Engineer: The target is a MaoC dehydratase-like protein from Nocardiaceae, possibly just one domain. What is the site like?

Analyst: It is an exposed strand edge beside a largely hydrophobic helical surface. Every structure and binding effect here is computed, not measured.

Engineer: The target sequence is MTTSLAELSPDLAGRELPGDHTTVTEYESRIADHALLRPSDDRTQAHSLWFLVIALRGMGISVEELCTLAHKRPQDTLLFGTCEIEQRHPLEVGSTYRTTATITDTGRRTTRDGSVLDSVTVVVTVFDDTERDMGSVESVYLFKRGRE

The starting 64-residue minibinder is MPDFYLKVSIVSLLSEKNYKKFAKKLVNSFFKKENSKLKIDESIMSEDERKGYLKALYKLFFGR

Computed backbone of the complex, before any changes:
Amino acid sequence: MTTSLAELSPDLAGRELPGDHTTVTEYESRIADHALLRPSDDRTQAHSLWFLVIALRGMGISVEELCTLAHKRPQDTLLFGTCEIEQRHPLEVGSTYRTTATITDTGRRTTRDGSVLDSVTVVVTVFDDTERDMGSVESVYLFKRGRE
Amino acid sequence: MPDFYLKVSIVSLLSEKNYKKFAKKLVNSFFKKENSKLKIDESIMSEDERKGYLKALYKLFFGR
Repeated sequence: MTTSLAELSPDLAGRELPGDHTTVTEYESRIADHALLRPSDDRTQAHSLWFLVIALRGMGISVEELCTLAHKRPQDTLLFGTCEIEQRHPLEVGSTYRTTATITDTGRRTTRDGSVLDSVTVVVTVFDDTERDMGSVESVYLFKRGRE
Repeated sequence: MPDFYLKVSIVSLLSEKNYKKFAKKLVNSFFKKENSKLKIDESIMSEDERKGYLKALYKLFFGR
């Protein structure tokens, strides 16, 4: 039964998530570079993809916990929608980065097939060990609400 | 210091069983941004190799 409880909490926008630390290891960086067919011209700098890797790991909560915050039911579908990566400085292979994470927005819309689509926007900001802002990632998670 | 900006629209199931679609869309978005000179050519890799790298790439996002 689709109930009024299938709605996002109104206080979800603005909520700070725990954040985390993520290390760009040499092993994982080689995997990423190979999967991206990256030229090996500069192996000391991580591919910009690592901002998204760090952002997804660095919320400080699991995907399951995010689903709980969004009141996901078994009939609902979690989709990864969009992300916006803003790199202010290159990341270094071997370095550990600290993240902060905030749910900055939520929304609801109706899709063309009549389904309700809820969105949760998370902004993760990446800091190095001197607290320099390395960049940020805005990710939109989508919850397609199942009927009934 | 270089500024890098990328907006990616994936709209893909976020599940371990659908890792290939998610990872492939993400990789393609980065190739489009970086100029298609380094296009993914699936004929360069065997099917098994490609599956292995896409699975590994997906796992980078969610760790262990």

All mutations are in the binder, each mutant judged against the reference, the best design so far. What does L14E do?

Analyst: It is predicted to impair binding. Binder L14 lies against target L78, F80 and Y141, a patch probably ill-suited to charge. The mutant has no reliable pose.

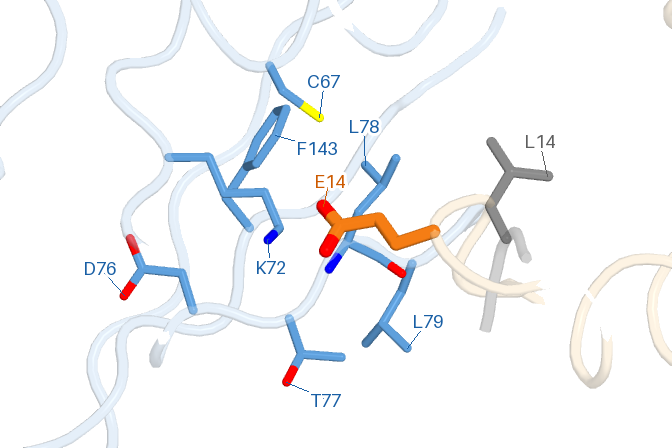
L14E overlaid on the earlier pose near target L78 and L79, with the old side chain gray, the new orange and target residues blue. In every panel, a dashed line is a polar contact in that particular model; the text goes by what most predictions agree on, which may be fewer bonds.

Engineer: And L13N/F30L/Y53R?

Analyst: Predicted affinity falls. Binder N13 only grazes target L79, and L30 keeps target L49 but loses H47, S48 and I85. Binder R53 adds a hydrogen bond to target H34's backbone, perhaps too little compensation.

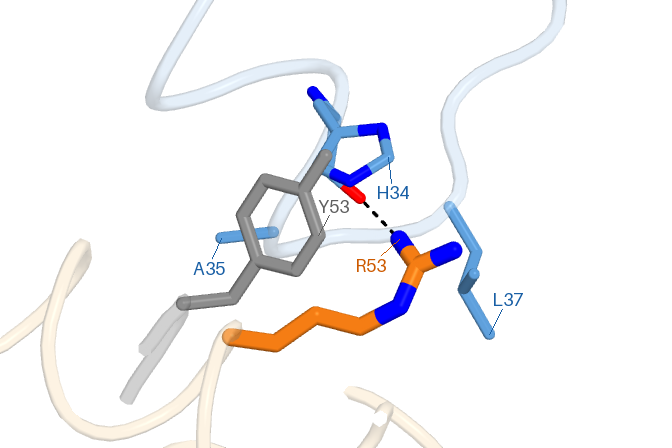
Y53R with target H34, A35 and L37.

Engineer: What about L60W?

Analyst: It is predicted to impair binding. Binder L60 nestles against target E28, A32 and V53. Tryptophan may be too bulky there, though its placement is uncertain.

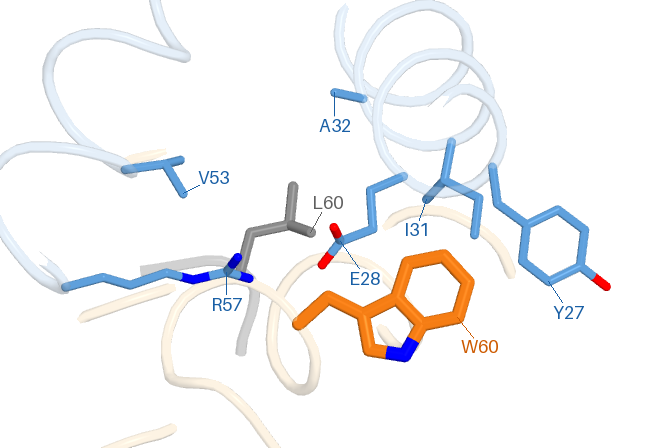
L60W with target E28, A32, V53 and R57.

Engineer: V8I?

Analyst: Predicted affinity rises, making this the reference. Isoleucine keeps the backbone hydrogen bond and packing with target C83, and its extra carbon may fill the space better. Elsewhere, binder M45 gains target L37 while binder L60 loses target V53.

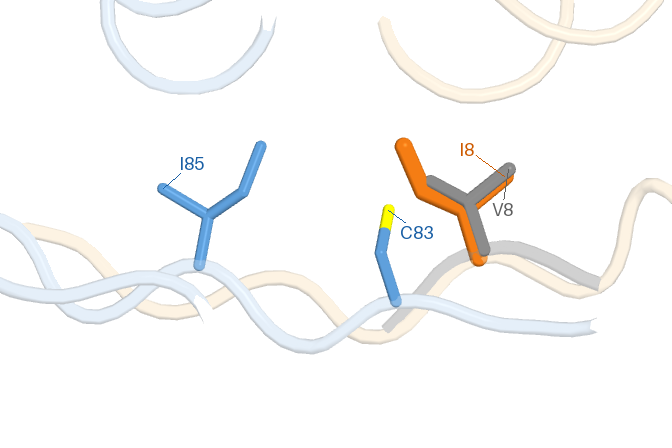
V8I with target C83 and I85.

Engineer: How does L6K fare?

Analyst: Predicted affinity falls sharply, with no dependable pose. Binder L6 pairs its backbone with target I85, and charge may disturb that strand pairing.

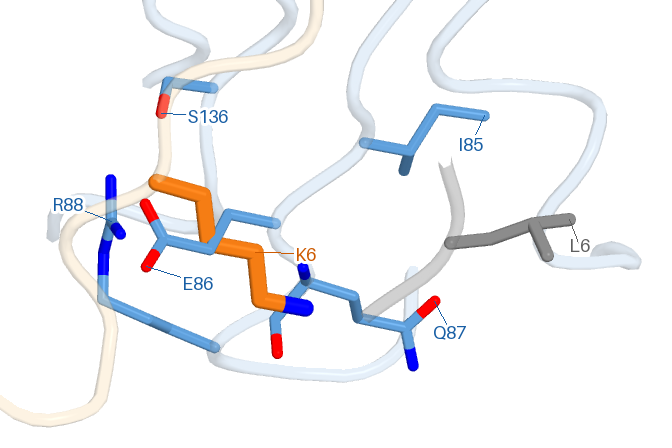
L6K overlaid on the earlier pose near target I85 and Q87.

Engineer: And the opposite charge, L6D?

Analyst: It too is predicted to impair binding greatly, again without a credible pose. With both charges disfavored, the position seems to need a hydrophobic side chain.

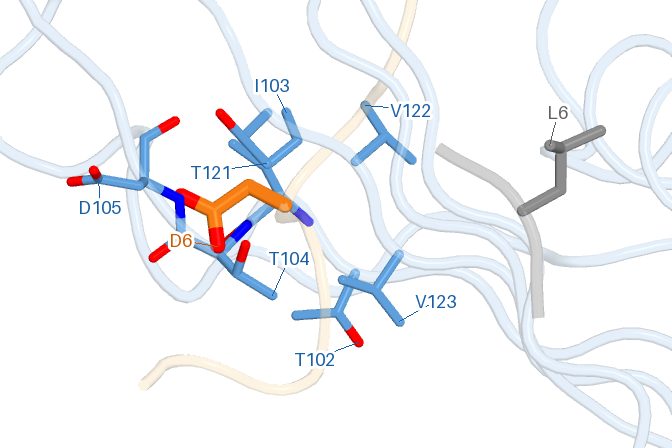
L6D overlaid on the earlier pose, with target T102, I103 and T104.

Engineer: Y53L/L60E?

Analyst: Predicted affinity falls. Binder L53 keeps target A35 but loses H34, and binder E60 sits near target E28, where like charges probably repel. Binder V11 also loses its strand pairing.

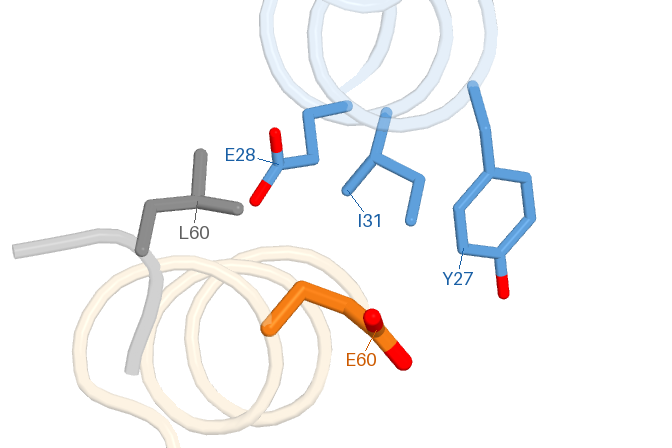
L60E near target E28 and I31, with the old binder overlaid on the new pose.

Engineer: What happens with I10A?

Analyst: It is predicted to impair binding. Alanine keeps the backbone bond to target G81 but no longer covers F80. Neighboring binder V11 loses its backbone bonds, suggesting isoleucine steadies this stretch.

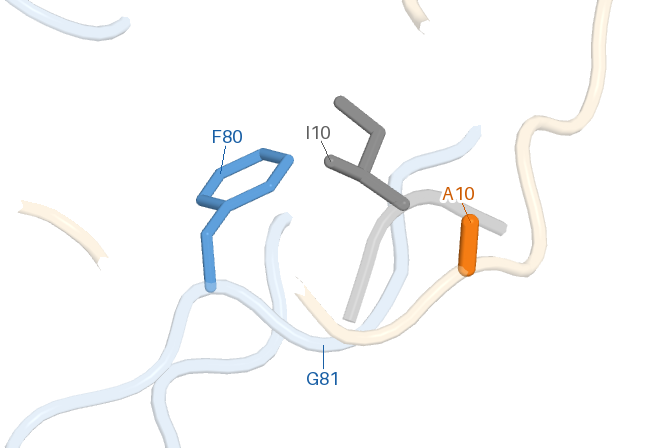
I10A with target F80 and G81.

Engineer: P2Y/V27A/F30L?

Analyst: Predicted affinity falls steeply, and no pose is trustworthy. In the reference, binder P2 touches target E86, binder V27 meets target L36, and binder F30 covers target H47, S48 and L49. Smaller side chains may leave gaps, but no single mutation can be blamed.

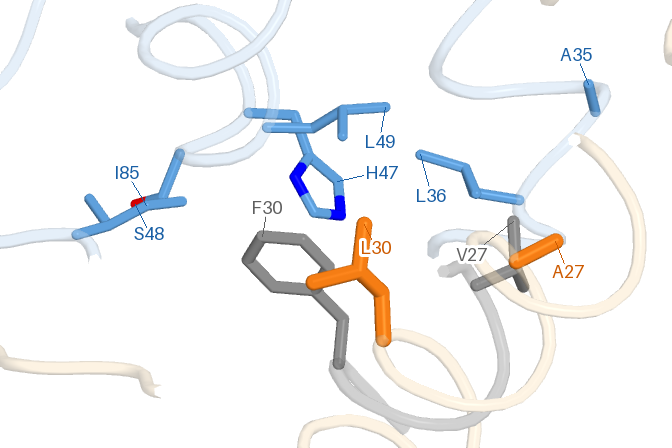
F30L and V27A with target L36, H47, S48 and L49.

Engineer: What does F31H do?

Analyst: It is predicted to improve binding and becomes the reference. Phenylalanine rests on target L36 and L37, whereas histidine hydrogen-bonds to L36's backbone. A polar ring plausibly suits that exposed backbone better.

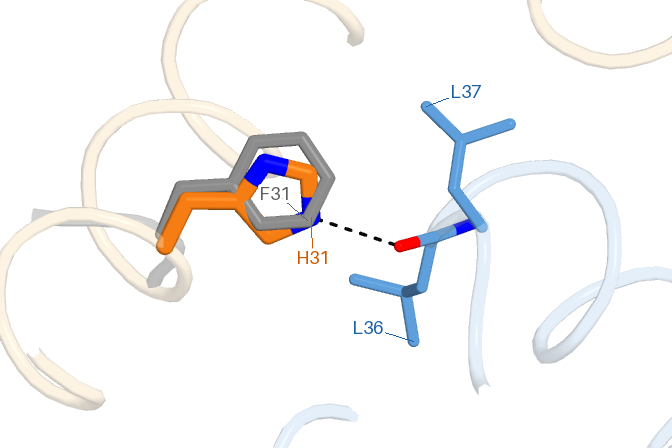
F31H with target L36 and L37.

Engineer: F4Y/I8Y?

Analyst: Predicted affinity falls sharply. Binder F4 sits against target S48 and Q87, and binder I8 against target C83. Either tyrosine could crowd the strand pairing, but there is no reliable pose to tell.

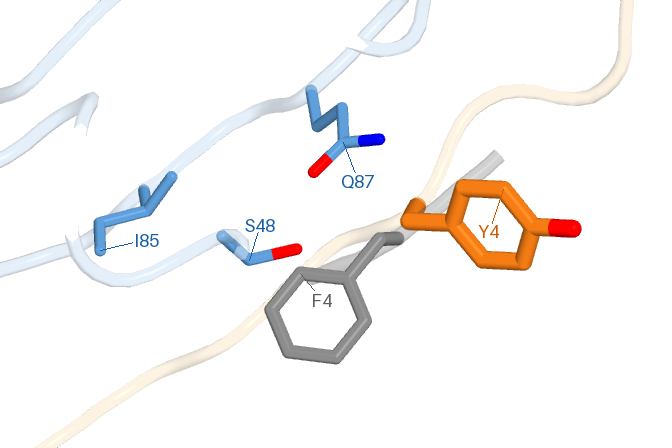
F4Y with target S48, I85 and Q87.

Engineer: And S9L?

Analyst: It is predicted to impair binding severely, leaving the pose unresolved. Binder S9 only brushes target G81 and T82, so its contacts don't explain this.

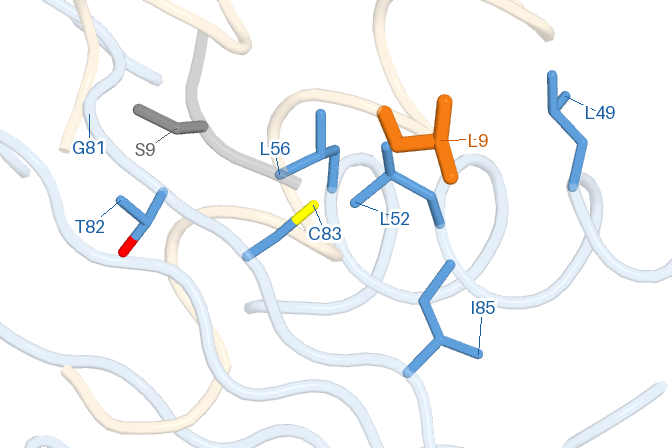
S9L overlaid on the earlier pose near target G81 and T82.

Engineer: F61P?

Analyst: Predicted affinity falls a long way. Binder F61 contacts target L49, L52, V53 and L56, while proline keeps only L56. The likely problem is proline's backbone, which lacks an amide hydrogen and can distort a helix.

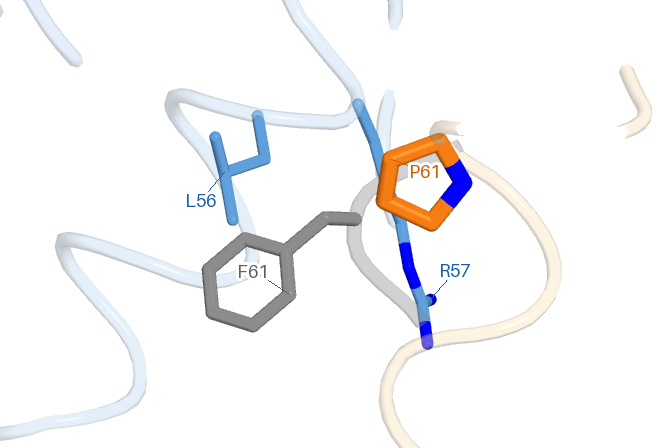
F61P near target L56 and R57, with the old binder overlaid on the new pose.

Engineer: How about F4I/V27N?

Analyst: The pair is predicted to impair binding greatly, with no convincing pose. It removes the ring beside target S48 and Q87 and makes the partner of target L36 polar. Either could be responsible.

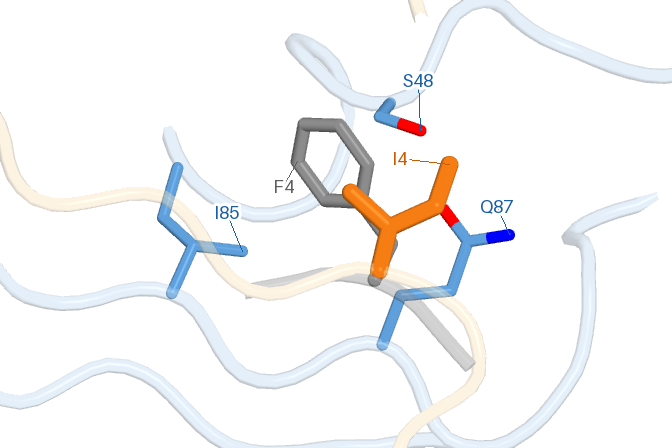
F4I with target S48, I85 and Q87.

Engineer: V11N/R50H?

Analyst: Predicted affinity rises, and both enter the reference. Binder N11 preserves the backbone bonds to target F80 and G81. Binder H50 keeps arginine's contact with target L37 and bond to A35's backbone, and adds packing on A35. That snugger fit may help, though neither mutation is isolated.

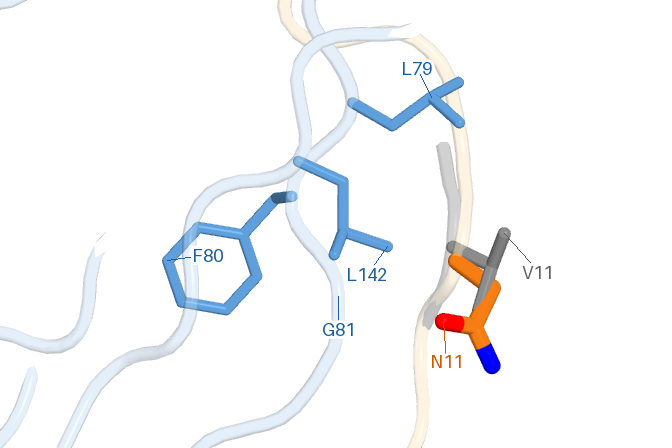
V11N with target L79, F80 and G81.

Engineer: F4L/F22Y?

Analyst: Predicted affinity falls sharply, although binder K7 gains a salt bridge to target E84. Binder L4 retains target Q87 but loses S48. Binder Y22 still covers target F80, where its hydroxyl may be unwelcome.

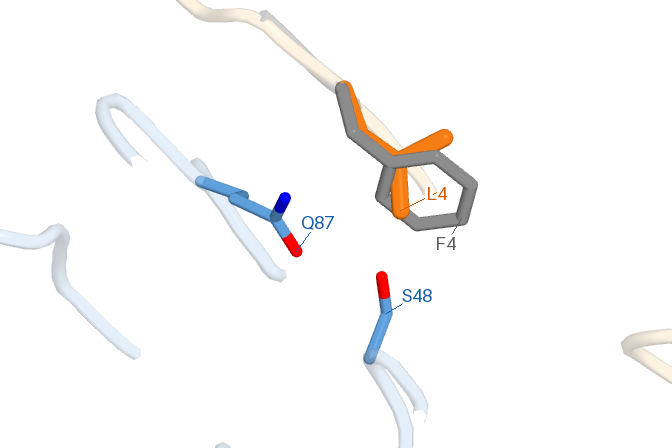
F4L with target S48 and Q87.

Engineer: And F4D/K39H/L60V?

Analyst: This mutant is predicted to impair binding. Binder D4 leaves target S48 and touches P90, binder V60 trades target I31 for V53, and binder position 39 still only skims target L37. The lost ring may contribute, but these contacts don't explain why the drop is milder than with leucine at position 4.

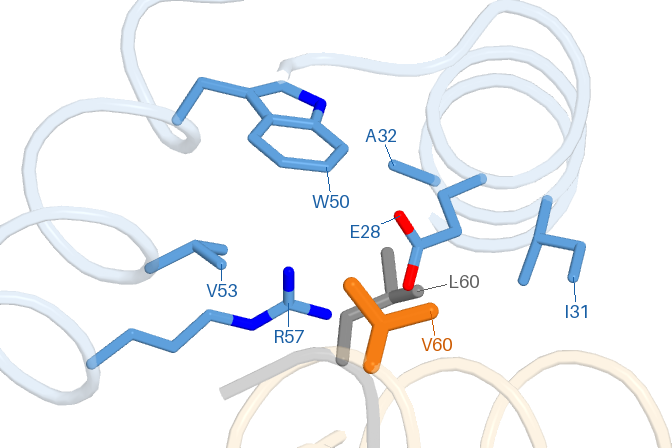
L60V with target E28, I31, W50 and V53.

Engineer: What about D3Y/S12E/F61A?

Analyst: Predicted affinity rises, so all are carried forward. Binder Y3 extends aspartate's packing on target Q87 and R88 to H89 and P90, a plausible benefit of a broad ring. Binder E12 keeps the backbone bond to target F80. Binder A61 gives up target L49, L52 and V53 but gains a backbone bond to R57. The credit cannot be divided, yet phenylalanine appears dispensable here.

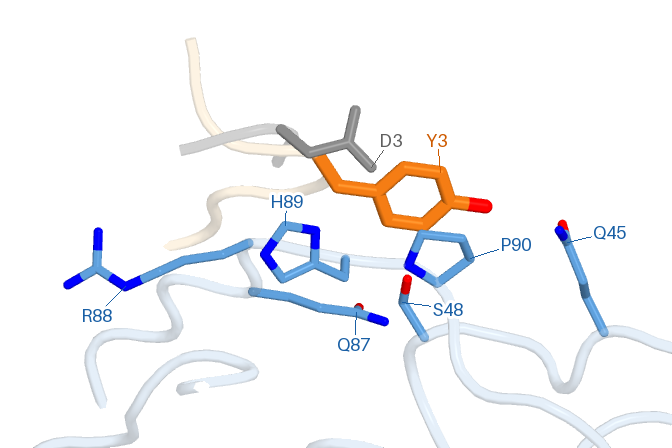
D3Y with target Q87, R88, H89 and P90.

Engineer: L54G/L60F/A61F?

Analyst: It is predicted to impair binding greatly. Binder G54 loses a faint contact with target A35 and may loosen its helix. Binder F60 shifts from target E28 and I31 to A32, W50 and V53, while binder F61 regains target L49 and V53 but loses the R57 bond. Binder Y3 also slips off target Q87 and H89.

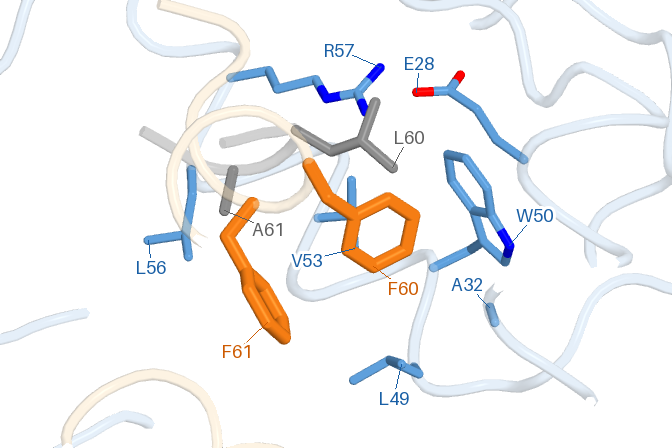
L60F and A61F with target A32, L49, W50 and V53.

Engineer: Which design comes out best overall?

Analyst: The one carrying D3Y/V8I/V11N/S12E/F31H/R50H/F61A. Its predicted affinity is far above the start's, and its modelled interface is confident.

Its sequence is MPYFYLKISINELLSEKNYKKFAKKLVNSFHKKENSKLKIDESIMSEDEHKGYLKALYKLAFGR

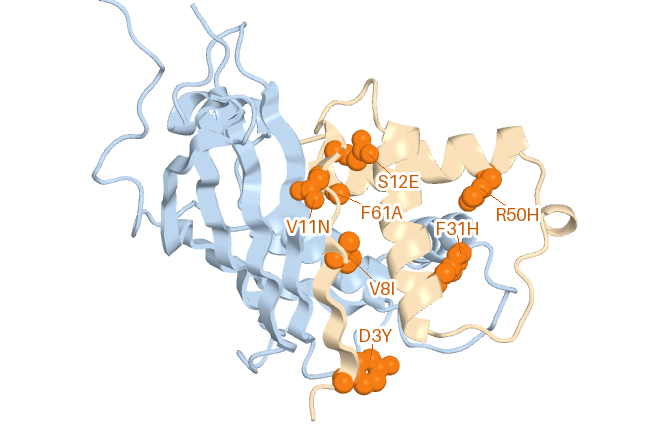
The final complex, with the target pale blue, the binder pale orange and side chains that differ from the start as orange spheres.

Engineer: So what does this target want from a binder?

Analyst: The predictions favor backbone pairing along target L78 to Q87, supported by hydrophobic binder residues: L6, I8 beside target C83, I10 on target F80, and L14 on target L78 and Y141. Binder positions 11 and 12 pair through their backbones and accept polar side chains.

On evidence from combined mutations, they also favor rings at binder Y3, F4 and F30, the last covering target H47 to L49. Binder H31 and H50 suit the backbone of target L36 and A35. Leucine remains the preference at binder 60, while alanine can serve at 61.

They disfavor charge at binder 6 or 14, leucine at 9, alanine at 10, tryptophan at 60, proline at 61, and probably an acid facing target E28.